# Recognizing a charged and nonpolar surface on a bacterial BON domain protein

The site on this bacterial BON domain-containing protein poses a mixed chemical problem. A helix rich in arginine and lysine lies beside a strand and loops that expose nonpolar side chains and backbone groups. A binder must cover the oily parts while compensating any polar group that it takes away from water. The candidate here is a 68-residue helical minibinder.

Target sequence: MAGPIDLEVNRQVRKILIRHWIDLGRVLFRSVQGSVTVRGTLERIAGVSEPLTPTIVATIFFELKRAPDVRRLTVDLTNWKEEAGNWKRVEASDITPAAPPSTGVGGTYRIADSTP

Starting binder sequence: SSSREERRKKIKELMSRIKKKFYRSFREARRRRLLGEDEDEDDEAFFEEEGEDLIEAFEEIEKELLAD

Predicted structure:
Amino acid sequence: MAGPIDLEVNRQVRKILIRHWIDLGRVLFRSVQGSVTVRGTLERIAGVSEPLTPTIVATIFFELKRAPDVRRLTVDLTNWKEEAGNWKRVEASDITPAAPPSTGVGGTYRIADSTP
Amino acid sequence: SSSREERRKKIKELMSRIKKKFYRSFREARRRRLLGEDEDEDDEAFFEEEGEDLIEAFEEIEKELLAD
């Protein structure tokens, strides 16, 4: 159950992601008592000239870890993986579509049916 | 400088795009919940507050980016 500090944590997480032009419709995040979980696909919105790099991804999560009241950060992305302290883009052949136990996601939505 | 003006125009363009994308998705998710397709009640209060916080976050970040 999310408490009052989790609303502020979610606000800070949201601002960090927006500053980096992250598509909030493809990433799922939630804070519960300061434990932040980030899942889904980490991508920038269309029109951003520089794509995500391992350095930018590392910067994003560094900022998340040092945000006030963030006690723990768990990252489970489909397109990025941390190996030996470095971020690497996951190749398509290595992507495993997991059926995560917690499919209910607060504070996140998907753009499932885009209408022109 | 002209490069600063191009940067400001790009920031405004990207901000408009990200806002439209998330406002549309936010309205769709709210509609589904009102129609009973989504039974996660803990998200209802969080959902309403998130809408206001999202608008504020977009405006704050845009102001910050344009000030420089």

Every structure and effect described here comes from computational prediction, and none from experiment. Each mutant is compared with the template, meaning the best design up to that point. All mutations are in the binder, and residues of the other chain are marked as the target's.

## 1. K10S/R24P

The predicted effect of K10S/R24P is strongly negative. In the template, K10 donates a hydrogen bond to the backbone of target G47, while R24 has no persistent partner. The mutant cannot be placed reliably on the target, so any explanation is inference: serine may be too short to reach the loop, and proline probably disrupts the first helix.

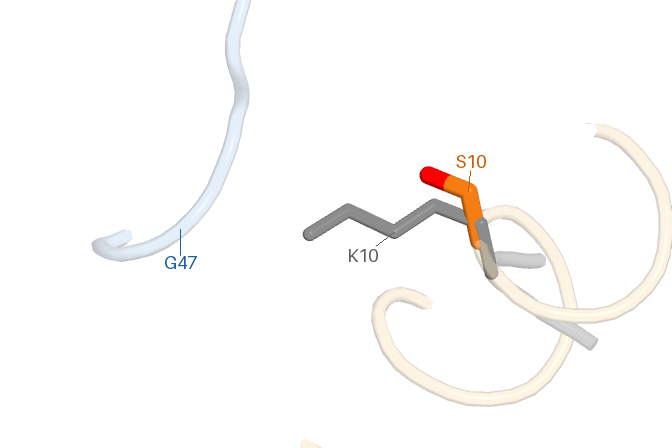
K10S beside target G47, with the old side chain in gray, the new one in orange and the target in blue. These views use one predicted model apiece and draw its polar contacts as dashes; only those that persist from model to model count as bonds in the text.

## 2. E60R/I61S

E60R/I61S has a strongly negative predicted effect. On the third helix, E60 forms a salt bridge with target K15, and I61 rests against target K15, I18 and R19. No dependable binding geometry emerges for the mutant. Charge reversal beside a lysine and loss of nonpolar cover are both plausible causes.

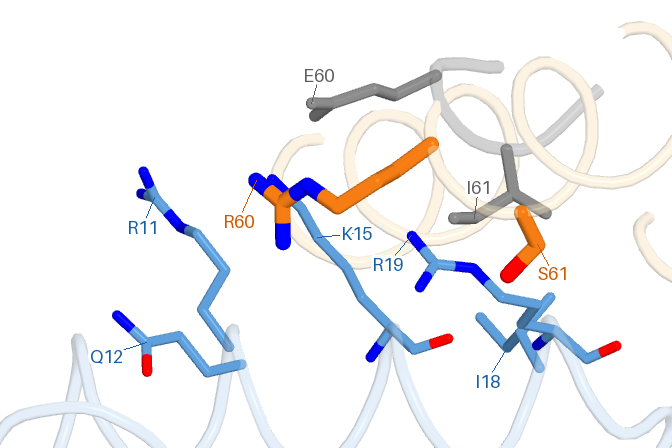
E60R and I61S laid onto the template's pose, near target K15, I18 and R19.

## 3. I11K/R17K/I18V

With I11K/R17K/I18V, the predicted effect is negative. In the template's first helix, I11 grazes target W21, R17 hydrogen-bonds to the backbone of target A46, and I18 meets target I45. The mutant's placement is uncertain, but even the two conservative mutations shorten side chains that reach the target's loop, and the other puts a charge near a tryptophan.

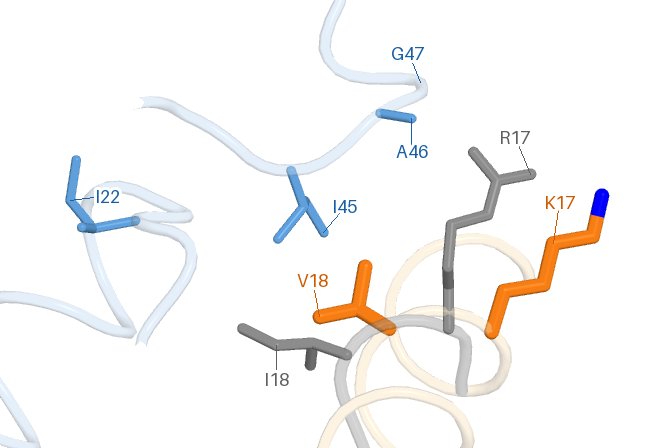
R17K and I18V laid onto the template's pose, near target I45, A46 and G47.

## 4. D43Q/I61E

For D43Q/I61E the predicted effect is strongly negative, and no reliable complex results. D43 only skims target R30 and V105, which makes position 61 the likelier cause. Glutamate might seem suited to target K15 and R19, but their stems are hydrocarbon and target I18 lies alongside. Together with mutant 2, this suggests a preference for a nonpolar side chain.

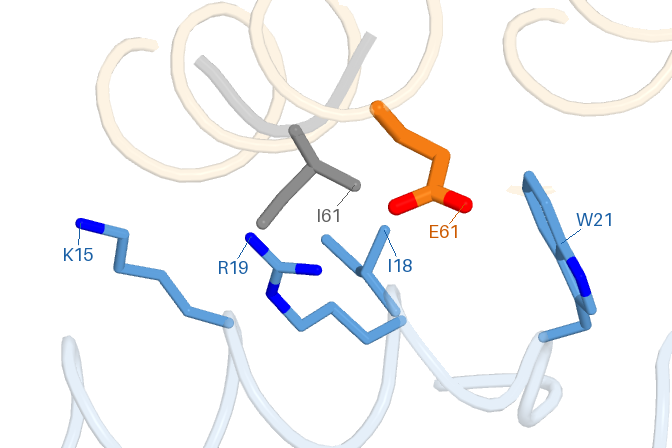
I61E among target K15, I18, R19 and W21.

## 5. K10E/D53E

K10E/D53E is neutral in its predicted effect. The hydrogen bond from K10 to target G47 and the salt bridge from D53 to target R11 give way to glancing contacts, E10 with target S49 and E53 with target R11 and R14. The binder shifts, and neither original interaction appears essential. The template stays the same.

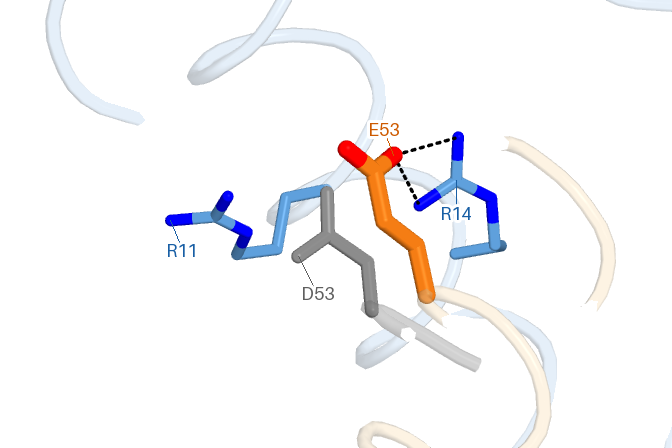
D53E beside target R11 and R14.

## 6. K21R/D43E

The predicted effect of K21R/D43E is positive. R21 keeps the lysine's salt bridge to target D23 and also lies against that residue, despite the nearby positive charge of target R26. E43 has no lasting contact. As the binder shifts, its I18 reaches target I18 and its F58 reaches target L24. The broad guanidinium group and the added nonpolar contact may both contribute. Both mutations enter the template.

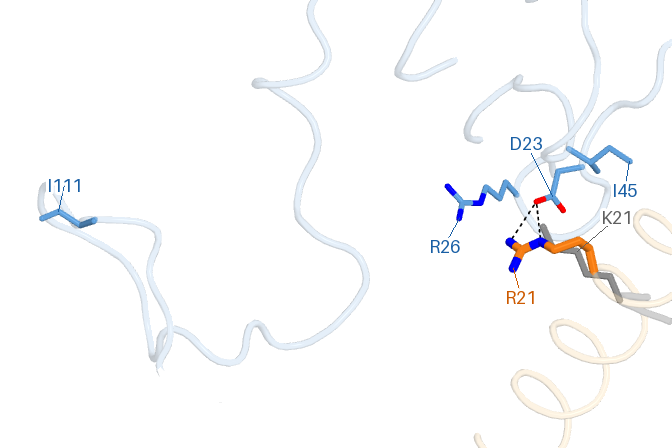
K21R with target D23, R26 and I45.

## 7. A57D/I61V

A57D/I61V gives a positive predicted effect. Where A57 only brushed target K15 and I18, D57 fits against target R11, R14 and K15 and forms salt bridges with both arginines. V61 keeps the isoleucine's partners, target K15, I18 and R19. The likely gain is a carboxylate placed within a basic cluster while position 61 stays nonpolar, although neither mutation is tested alone. This mutant becomes the template.

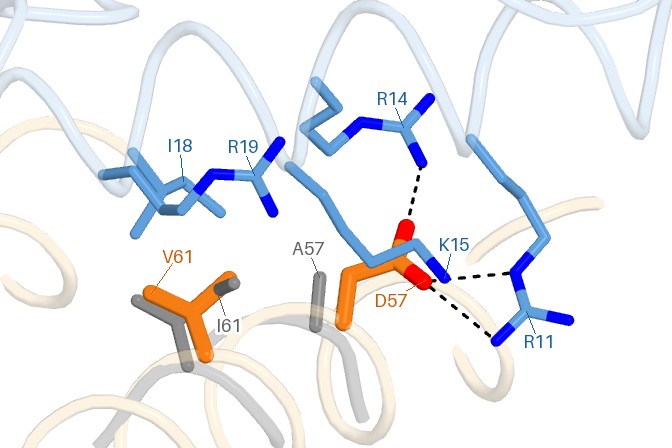
A57D and I61V against target R11, R14, K15, I18 and R19.

## 8. M15S/L54R

For M15S/L54R, the predicted effect is neutral. Methionine's contacts with target I18 and W21 dwindle to a light touch of S15 on the tryptophan. R54 lies against target R14 as leucine did, now with like charges close together. Its long stem may substitute for leucine, and a new contact between R17 and target I45 may offset the losses. Neither mutation is kept.

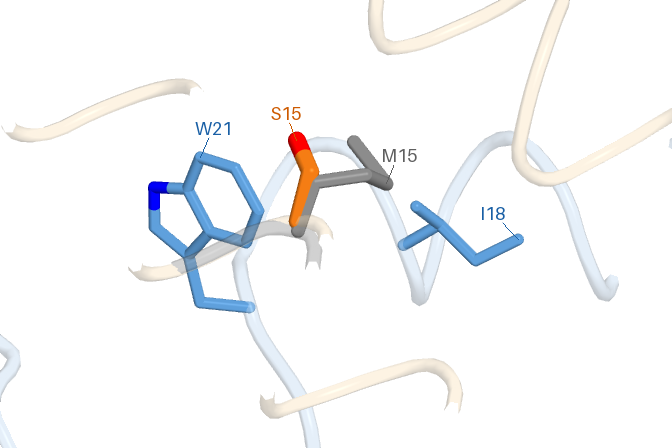
M15S beside target I18 and W21.

## 9. R17L/I18G/E52K

R17L/I18G/E52K has a negative predicted effect. Leucine cannot supply the side-chain hydrogen bond from R17 to target A46, and it loses touch with the target. Binder I18 had nestled among target I18, W21 and I45, whereas glycine only grazes the last. Position 52 has no stable partner in either form, so the losses on the first helix probably explain the result.

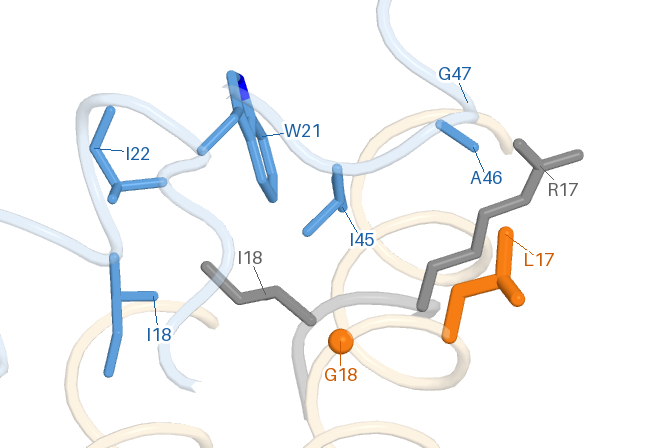
R17L and I18G near target I18, W21, I45 and A46.

## 10. M15I/F22Y/D53N

The predicted effect of M15I/F22Y/D53N is positive. F22 touched target L24; Y22 keeps that contact, extends to target F29 and R14, and hydrogen-bonds to the arginine. N53 adds a hydrogen bond to its contact with target R11. I15 retains target W21 but gives up target I18, and I11 now also rests on the tryptophan. The new hydrogen bonds are a plausible source of the gain, but the credit cannot be divided. All three mutations are carried forward.

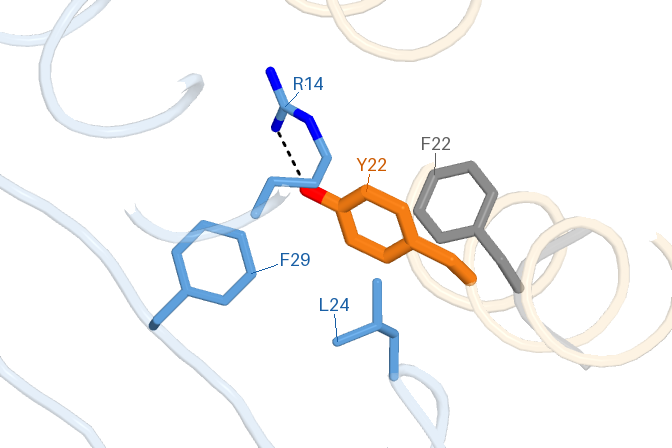
F22Y among target R14, L24 and F29.

## 11. F46Y/L54G

With F46Y/L54G, the predicted effect is negative. The ring at position 46, on the second helix, moves from target A2 and L7 to target L28 and F29. Glycine gives up nearly all of leucine's contact with target R14 and may also weaken the third helix. Elsewhere, Y22 loses target F29 and E60 no longer rests against target K15.

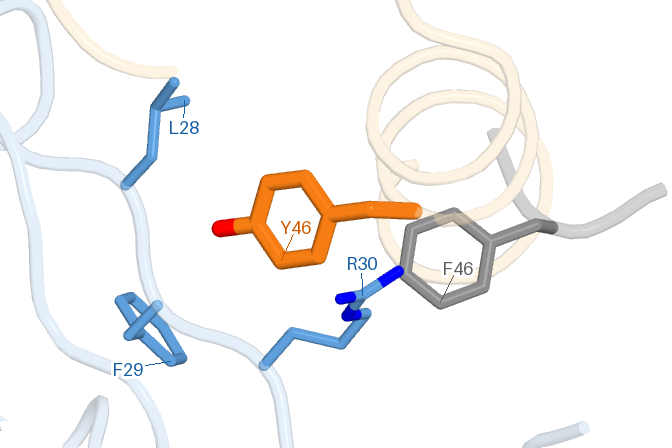
F46Y near target L28, F29 and R30, with the template laid onto the new pose.

## 12. E28R/F46Y

E28R/F46Y is predicted to have a neutral effect, and the template is unchanged. Position 28 stays clear of the target. This time Y46 remains with target A2 and L7, adding contact with target R30 and a hydrogen bond to target N10. Tyrosine thus seems tolerated, which points to L54G as the liability in mutant 11.

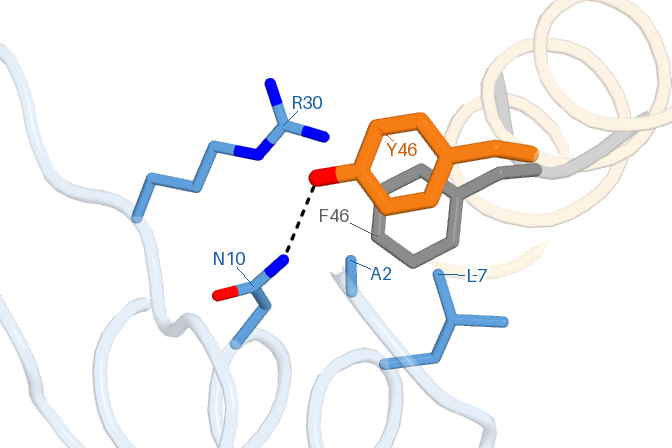
F46Y with target A2, L7, N10 and R30, the template laid onto the new pose.

## 13. L14F/E50K/F58W

A strongly negative predicted effect follows from L14F/E50K/F58W. L14 fits against target W21, G47 and V48, but phenylalanine keeps only the tryptophan. K50 loses glutamate's hydrogen bond to target N10 and its salt bridge to target R14. Although W58 adds target W21 to its contact with target I18, the binder shifts, and I11 and I15 both leave that tryptophan. Crowding by the larger rings and charge repulsion may both be at work.

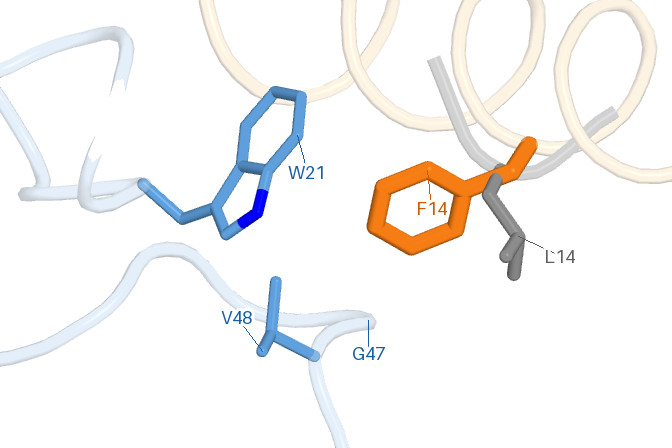
L14F near target W21, G47 and V48, with the template laid onto the new pose.

## 14. R17H/E49N/E64D

The predicted effect of R17H/E49N/E64D is strongly negative. H17 touches target I45 and A46 but lacks arginine's hydrogen bond to the A46 backbone. N49 loses glutamate's contact with target L7, while D64 preserves the salt bridge to target R19. The second helix also gives up contacts with target A2 and N10, so the damage may be spread over two regions.

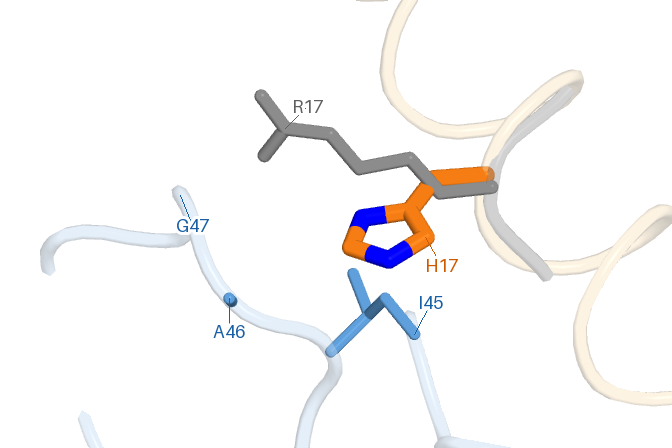
R17H beside target I45, A46 and G47.

## 15. L14V/N53R/L54Q

L14V/N53R/L54Q has a strongly negative predicted effect. V14 keeps target W21 and V48 and trades target G47 for I45, while Q54 still lies against target R14. The clearest conflict is at position 53, where a hydrogen bond to target R11 is replaced by an adjacent positive charge. E56 also loses its salt bridge to target R11, though E60 gains one. Repulsion is a reasonable but unproven explanation.

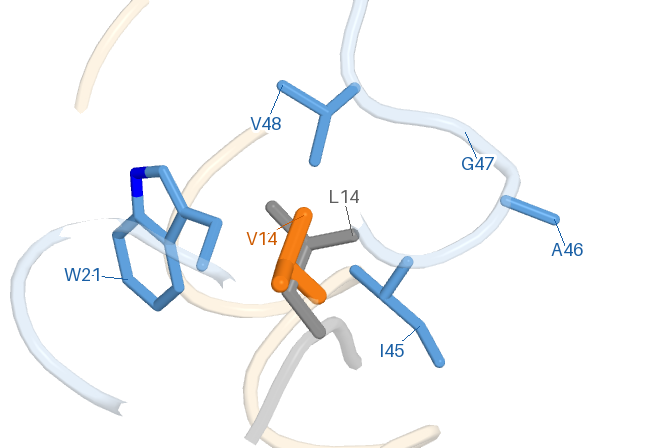
L14V among target W21, I45, G47 and V48.

## 16. R17Y/E50A

For R17Y/E50A, the predicted effect is negative. Like histidine, Y17 contacts target I45 and A46 without the backbone hydrogen bond. Alanine removes E50's polar links to target N10 and R14. The binder shifts and F46 leaves target A2 and L7, and the contacts gained elsewhere apparently fail to compensate.

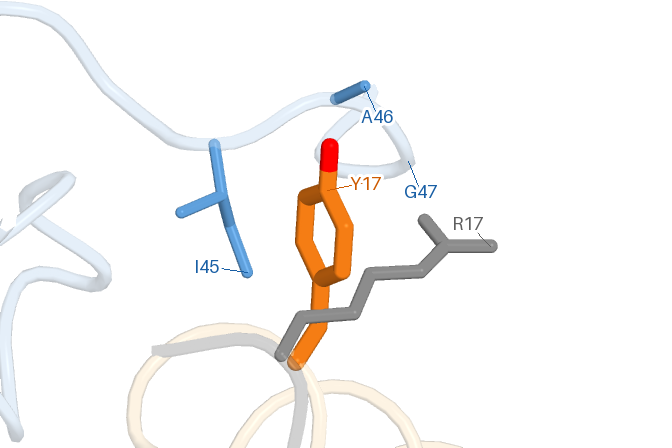
R17Y beside target I45, A46 and G47.

## 17. F46Y/E50Q

F46Y/E50Q produces a positive predicted effect. Y46 leaves target A2 and L7 for L28 and F29, hydrogen-bonding to the F29 backbone. Q50 exchanges glutamate's links to target N10 and R14 for hydrogen bonds to R14 and the F29 backbone. S25 gains a hydrogen bond to the backbone of target G25, while Y22 releases target R14 and L24.

An amide can both donate and accept hydrogen bonds, which may suit a position between an arginine and a strand. Since F46Y appears neutral in mutant 12, the gain probably needs Q50, alone or together with the tyrosine. Both join the template.

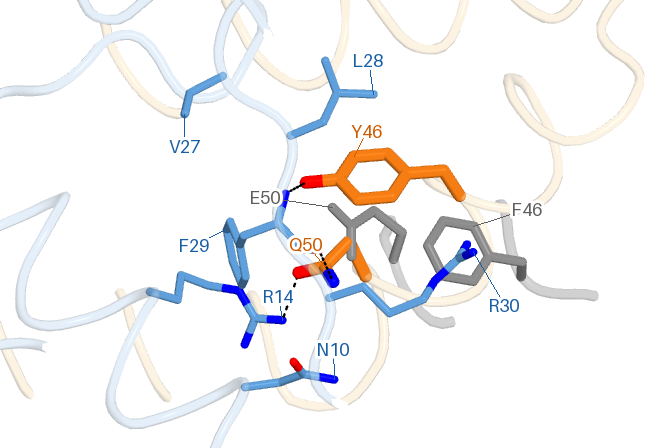
F46Y and E50Q near target R14, L28 and F29, with the template laid onto the new pose.

## 18. E48A/L54G

The predicted effect of E48A/L54G is strongly negative. Position 48 has no regular partner before or after, whereas glycine again leaves only a trace of leucine's contact with target R14. Y22 returns to that arginine, but S25 loses target G25 and L14 loses target I45. Removing the leucine seems to unsettle distant parts of the interface.

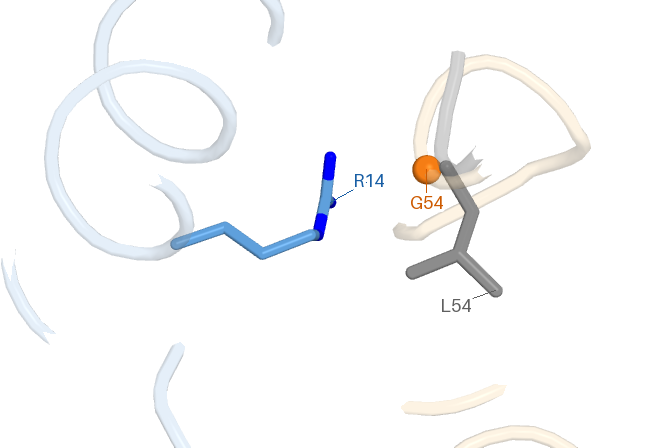
L54G beside target R14.

## 19. L34R/L54G

L34R/L54G has a negative predicted effect. Position 34 stays off the interface, and G54 hardly reaches target R14, with the same wider rearrangements as in mutant 18. The contacts do not explain why this penalty is smaller. Still, L54G accompanies a loss with three different partner mutations, which strongly implicates the glycine.

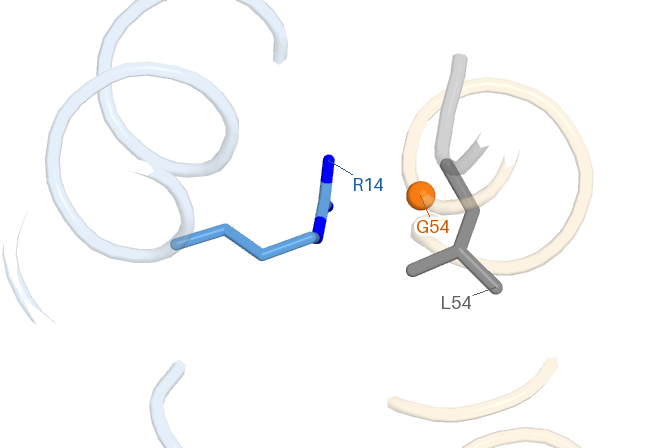
L54G next to target R14.

## What the site asks of a binder

The best design is mutant 17, which carries M15I/K21R/F22Y/D43E/F46Y/E50Q/D53N/A57D/I61V. It is predicted to be far better than the starting binder, and its interface is modelled with confidence.

Final binder sequence: SSSREERRKKIKELISRIKKRYYRSFREARRRRLLGEDEDEDEEAYFEEQGENLIEDFEEVEKELLAD

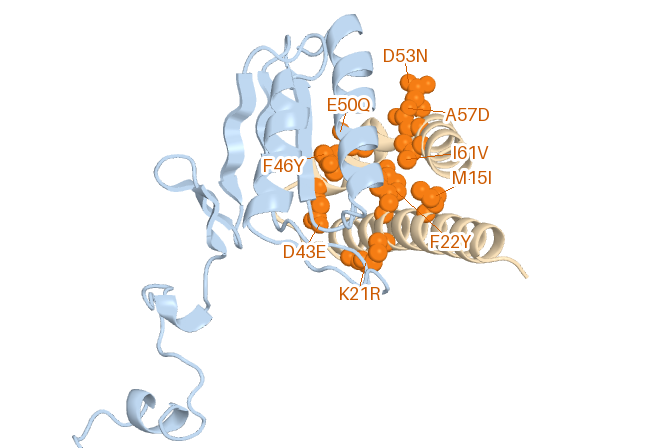
The final complex, with the target in pale blue, the binder in pale orange and side chains that differ from the start as orange spheres.

The predictions favor aliphatic side chains at binder positions 11, 14, 15 and 18 around target W21, though position 15 appears forgiving. F58 and L65 extend this nonpolar surface. Position 61 is best served by valine or isoleucine against target K15, I18 and R19, and position 54 by a side chain long enough to lie along target R14.

Around this core, the favored designs place acids at 56, 57, 60 and 64, facing target R11, R14, K15 and R19, and arginine at 21, facing target D23. They also hydrogen-bond to exposed backbone, with R17 reaching target A46, S25 reaching target G25, and Y46 and Q50 reaching target F29.

The predictions argue against glycine at 54 or 18, serine or glutamate at 61, replacement of R17, and proline within the first helix. Positive charges at 50, 53 or 60 and larger rings at 14 and 58 also appear only in disfavored mutants. Because every mutant combines several mutations, these preferences remain inferences, firmest where the same pattern recurs.